# Minibinder variants against early nodulin-like protein 14

The target was the phytocyanin domain of early nodulin-like protein 14 from Arabidopsis thaliana.

Target sequence: NEVTVGGKSGDWKIPPSSSYSFTEWAQKARFKVGDFIVFRYESGKDSVLEVTKEAYNSCNTTNPLANYTDGETKVKLDRSGPFYFISGANGHCEKGQKLSLVVIS

Starting binder: MIEEIKEVFRKLFLKYSGKVNEDRVDFAAELIMEGRYADAAVYFVHFANPDSSYDREFLEDLKRIKKEMEGKNEKLAEALKYMIPYLESIIASQ

Structure prediction before any mutation:
């Protein structure tokens, strides 16, 4: 199953207000092992970084677990447990462009 | 039974994450009512203590609650049998 970040018309970008959170948007998706999460953004202007919990909390964009720049990133959620994603664009994570989720079987 | 599970989870969420997310409390409790104890452990442990600062205290609270719930709320007591070793493995990996 595929879940697109931000819903059908949503994009991976700085949230439109301080009250919006990708993590809260995602809370109803109920991710399972084998699902794909899909990020859509303009290649060359943004990116998706899979990171550790510590890097997620500090918005540290150095040494990510994975770095995607292709504009439509599909990540297979291939294990149970937490996944952490942040924008690699300068300043974007600090402005709320980040997503944490938990995958169950 | 589910309302007692939710109340326990609300207190733990408040203590260790500083906020209560009712949707996450509800879903974790539903997993337990469905007998999906390993899934409940993965889901709850990671959301309740997001920065890991209090992992040892969290573990001790889970152990205390398990003893309290044995013979009273057997589904919650059963779920804690999964949560406790899961959290122990996380602490050991640090």

All structures and effects on binding were computed rather than measured, and reflect a prediction model's assessment of the interface.

## Variant 1

Glu7Lys, Phe9Leu and Ser52Asp in the starting binder were predicted to boost binding. In a binder loop, Ser52 had hydrogen-bonded to target Lys53, and Asp52 formed a salt bridge there, despite the like charge of target Glu54 nearby. Positions 7 and 9 made no lasting target contact, so charge pairing was a plausible cause, though not isolated. This variant became the baseline.

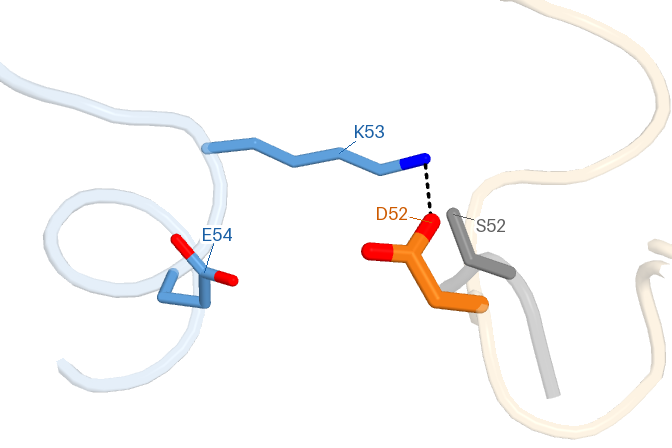
Ser52Asp beside target Lys53 and Glu54, with the old side chain gray, the new one orange and target residues blue. Throughout, dashed lines are the polar contacts of just the one model drawn; the text follows the consensus of the predictions, so the two can differ.

## Variant 2

With Val42Pro and Pro50Met, the design was expected to be a much weaker binder, and the baseline stood. The model could not place it reliably. Val42 had only grazed the target from helix 3, but proline lacks a backbone amide hydrogen and may have disrupted that helix. Replacing loop residue Pro50 may also have mattered.

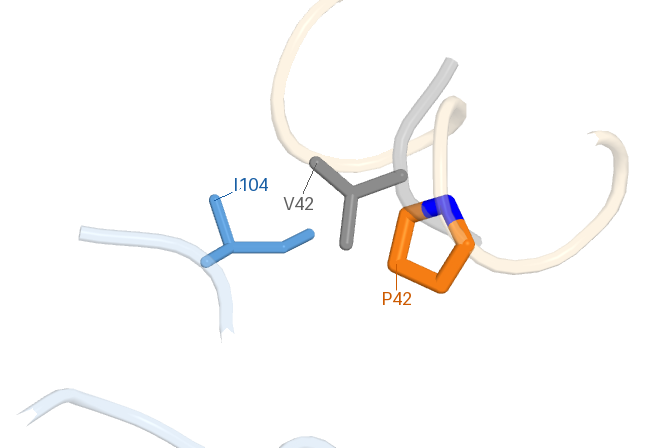
Val42Pro near target Ile104, with the old binder overlaid on the new pose.

## Variant 3

Arg24Ser and Arg56Tyr made binding more likely, by the model. On helix 2, Arg24 had hydrogen-bonded to the backbone of target Thr23 and leaned on Gln27; the smaller serine hydrogen-bonded to Gln27 instead. Binder His46 gained contacts with target Tyr84 and Ser100, while binder Asp23 lost its salt bridges. Position 56 stayed off the interface. The binder may have settled into a better fit, and both mutations were carried forward.

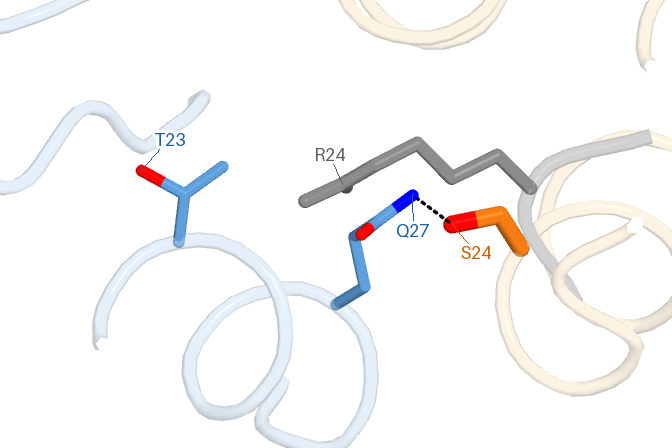
Arg24Ser with target Thr23 and Gln27.

## Variant 4

Ala38Arg, His46Phe, Asp52Ser and Ile90Met were predicted to diminish binding and were dropped. On helix 3, Phe46 covered more of the target's strands but could not keep histidine's hydrogen bond to target Ser100. Ser52 gave up the salt bridge to target Lys53. Either polar loss could have been responsible, while Arg38 and Met90 had no persistent target partner.

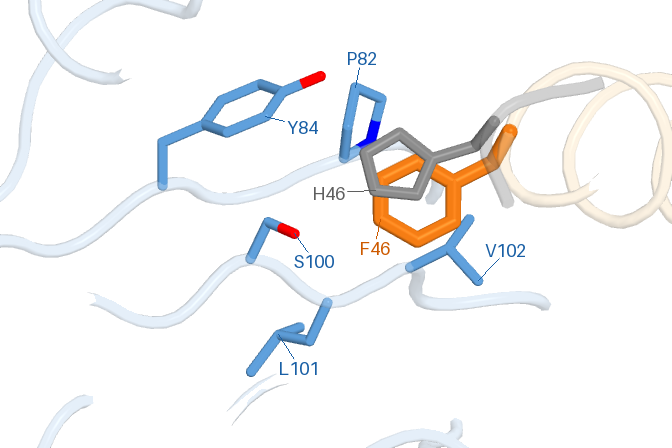
His46Phe with target Pro82, Tyr84, Ser100, Leu101 and Val102.

## Variant 5

Val8Thr, Val42Ala and Pro85Gly gave what was expected to be a weaker binder, leaving the baseline unchanged. Val42 had brushed target Gly81, Pro82 and Val102, whereas alanine reached only Val102. Binder Leu31 and Tyr43 also lost their packing against target Ile104 and Val102, respectively, suggesting a looser hydrophobic patch. Positions 8 and 85 lay outside the interface.

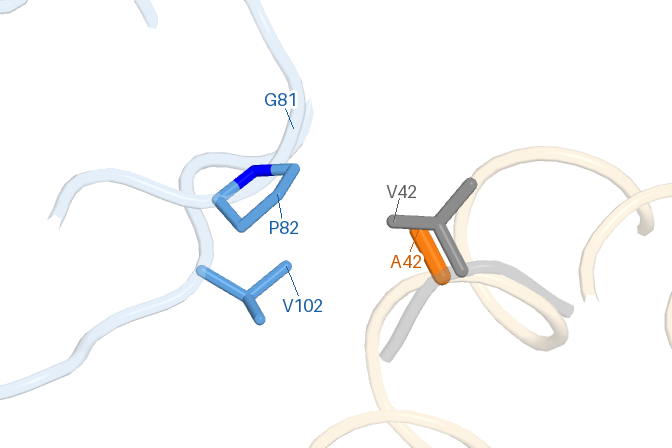
Val42Ala with target Gly81, Pro82 and Val102.

## Variant 6

Asn21Asp and Phe47His left the design less likely to bind, by the model, and were not kept. Loop residue 21 exchanged its hydrogen bond to target Gln27 for a salt bridge to Lys28. On helix 3, His47 retained phenylalanine's contacts with target Gln27 and Val102, but not Thr23. The more polar ring may have suited this partly hydrophobic surface poorly.

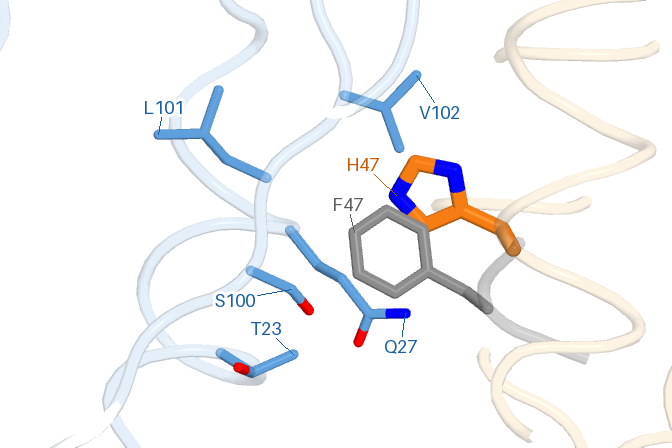
Phe47His with target Thr23, Gln27 and Val102.

## Variant 7

Val42Pro and Pro50Met, repeated on the newer baseline, were again predicted to diminish binding sharply and were discarded. Both original residues had touched the target only lightly, yet no dependable binding pose emerged, which was consistent with a disturbed binder backbone.

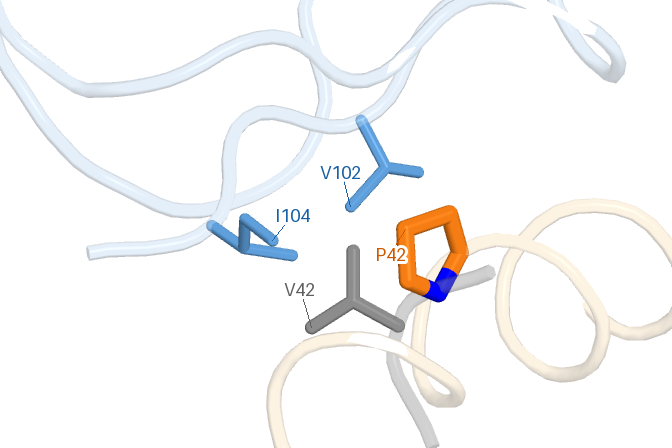
Val42Pro near target Val102 and Ile104, with the old binder superimposed on the new pose.

## Variant 8

Phe27Glu, Asp52Gln and Tyr86Asp made binding far less likely, by the model, so the baseline stayed. The variant's placement was uncertain. Phe27 on helix 2 had rested against target Arg30 and Ile104, and a carboxylate probably replaced that packing poorly. Gln52 also removed the charge that had paired with target Lys53, and Asp86 put a charge where tyrosine had skimmed target Pro82.

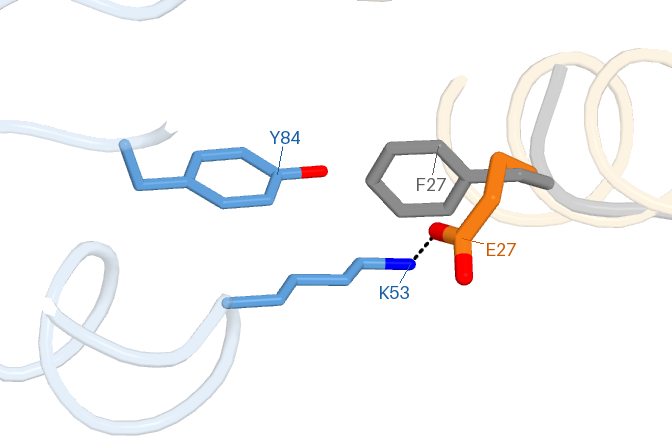
Phe27Glu with target Lys53 and Tyr84, with the old binder overlaid on the new pose.

## Variant 9

The variant carrying Ser24Lys, Phe47Tyr and Tyr56Arg was expected to be a much weaker binder and was set aside. Lys24 still hydrogen-bonded to target Gln27, and Arg56 stayed clear of the target. Tyr47 gained a hydrogen bond to the backbone of target Val102 but left Thr23 and Gln27, while binder Lys19 lost its salt bridge to target Glu24. These shifts did not clearly explain so large a decline.

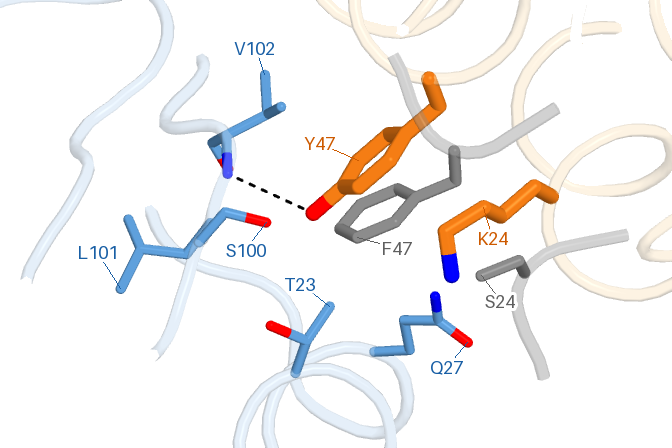
Phe47Tyr and Ser24Lys with target Thr23, Gln27 and Val102.

## Variant 10

Together, Asn49Leu, Asp55Gln, Glu60Ala and Ile90Glu were predicted to boost binding. On helix 5, Ile90 had scarcely reached target Lys53, whereas Glu90 took over the salt bridge from binder Asp52. Binder Val42 also settled against target Pro82. A helix may have presented the acid better than a loop, although the other mutations could have helped without touching the target. All four entered the baseline.

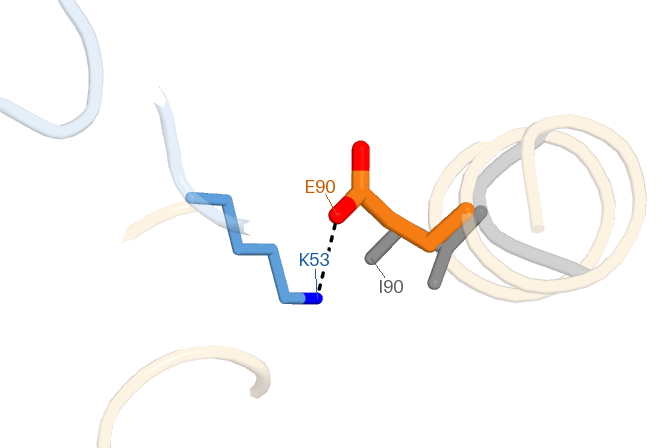
Ile90Glu with target Lys53.

## Variant 11

Tyr16Phe, Asn21Asp, His46Phe and Asp51Asn were predicted to diminish binding greatly, and none was retained. Phe46 again traded the hydrogen bond to target Ser100 for broader packing, and binder Glu30 lost its salt bridge to target Arg30. Asp21 still hydrogen-bonded to target Gln27, and positions 16 and 51 remained off the interface. The result suggested a role for His46 without isolating it.

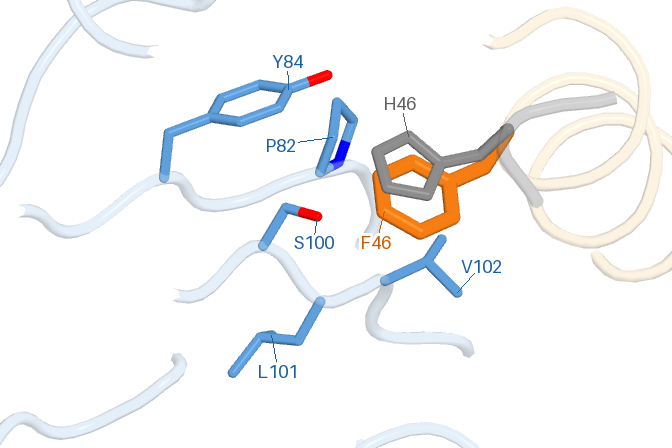
His46Phe among target Pro82, Tyr84, Ser100, Leu101 and Val102.

## Variant 12

With Lys19Leu, Asn21Tyr and Arg36Met, the design was about as likely to bind as the baseline, by the model, and did not replace it. These loop mutations removed a salt bridge to target Glu24 and hydrogen bonds to target Gln27 and the Ser105 backbone. Either those bonds contributed little, or the new packing of Tyr21 against target Glu24 and Gln27 compensated.

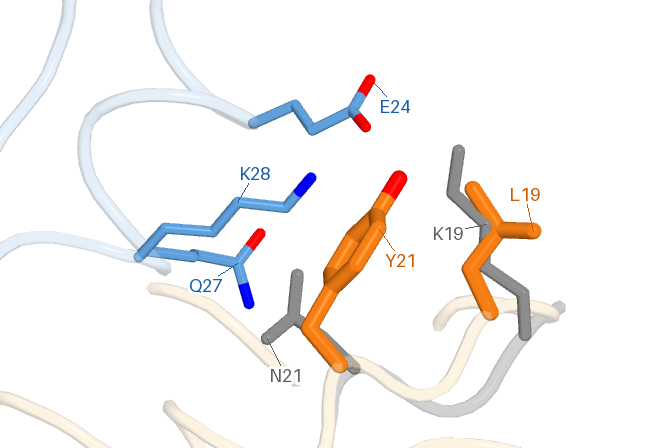
Asn21Tyr and Lys19Leu with target Glu24, Gln27 and Lys28.

## Variant 13

Phe27Tyr and Phe47Thr were predicted to leave binding essentially unchanged, and the baseline remained. Tyr27 preserved the aromatic packing against target Arg30 and Ile104. Thr47 held on to target Val102 but not Thr23 or Gln27, suggesting that a large ring at binder position 47 was dispensable, at least alongside Tyr27.

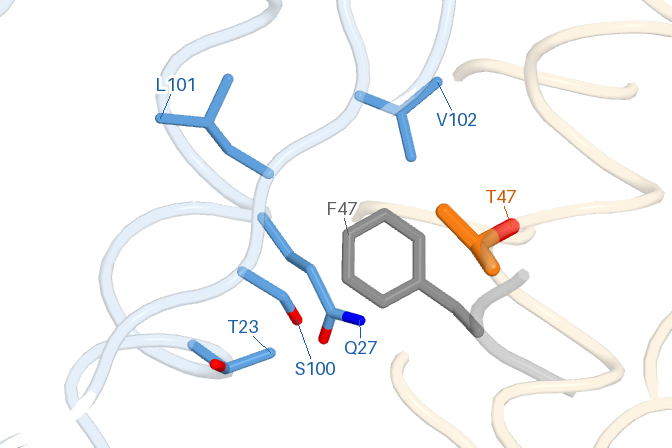
Phe47Thr with target Thr23, Gln27 and Val102.

## Variant 14

Phe13Leu, Phe47His, Leu49Thr and Pro85Gly were expected to produce a far weaker binder and were dropped. His47 hydrogen-bonded to target Gln27 but lost the packing on Thr23 and Val102. Leu13 lost a faint contact with target Gln27, and positions 49 and 85 had no steady ones. Uncovering target Val102 may have contributed, as may changes within the binder's fold.

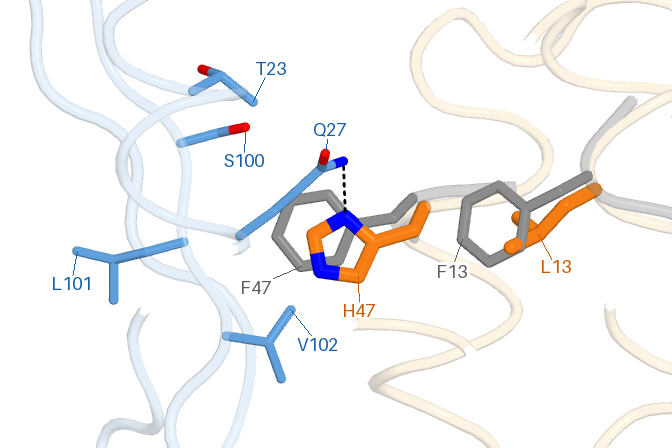
Phe47His and Phe13Leu with target Thr23, Gln27 and Val102.

## Variant 15

After Leu31Tyr and His46Leu, binding was much less likely, by the model, and neither was kept. No trustworthy pose was found. Tyrosine may have been too bulky where Leu31 on helix 2 had met target Ile104, and Leu46 could not reproduce histidine's hydrogen bond to target Ser100.

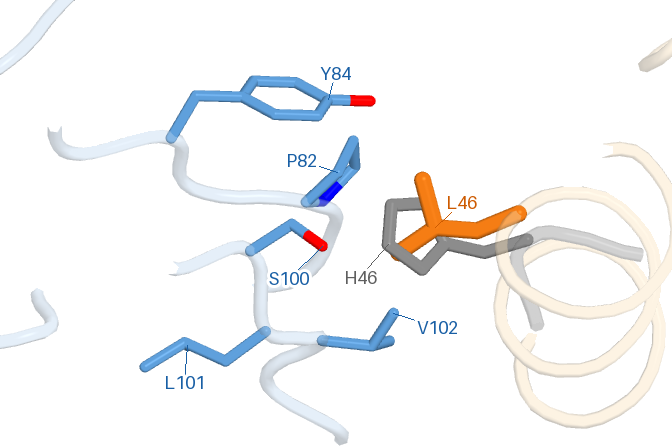
His46Leu with target Pro82, Tyr84, Ser100, Leu101 and Val102.

## Final design

Variant 10 was the best overall and was expected to be a much stronger binder than the start. It carried Glu7Lys, Phe9Leu, Arg24Ser, Asn49Leu, Ser52Asp, Asp55Gln, Arg56Tyr, Glu60Ala and Ile90Glu.

Final binder: MIEEIKKVLRKLFLKYSGKVNEDSVDFAAELIMEGRYADAAVYFVHFALPDDSYQYEFLADLKRIKKEMEGKNEKLAEALKYMIPYLESEIASQ

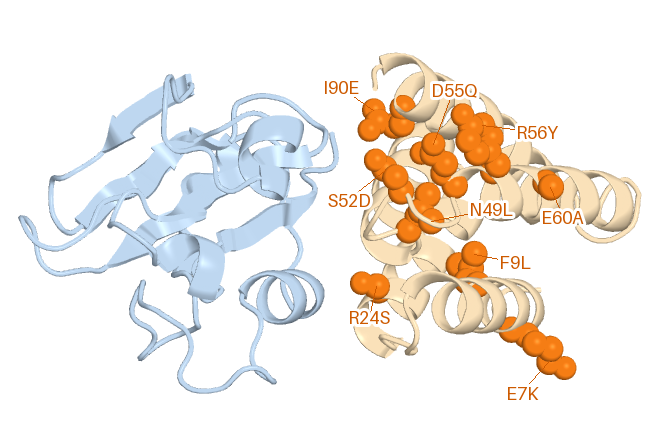
The final complex, with the target pale blue, the binder pale orange and side chains that differ from the start as orange spheres.

## What the target wants from a binder

The predictions favored hydrophobic cover from helices 2 and 3: an aromatic at 27 and leucine at 31 on target Ile104, valine at 42 on target Pro82, and Tyr43 and Phe47 on target Val102. Tyr27 and Thr47 were tolerated as a pair.

Around that patch, they favored histidine at 46, which combined packing with a hydrogen bond to target Ser100, a small polar residue at 24 for target Gln27, and an acid facing target Lys53, supplied by Glu90 in the best design. Binder Glu30 and Asp39 engaged target Arg30 and Ser105, respectively, but were never varied.

The predictions disfavored proline at 42, an acid at 27, phenylalanine or leucine at 46, and histidine or tyrosine at 47. Each came with other mutations, so these remain inferences about what to avoid.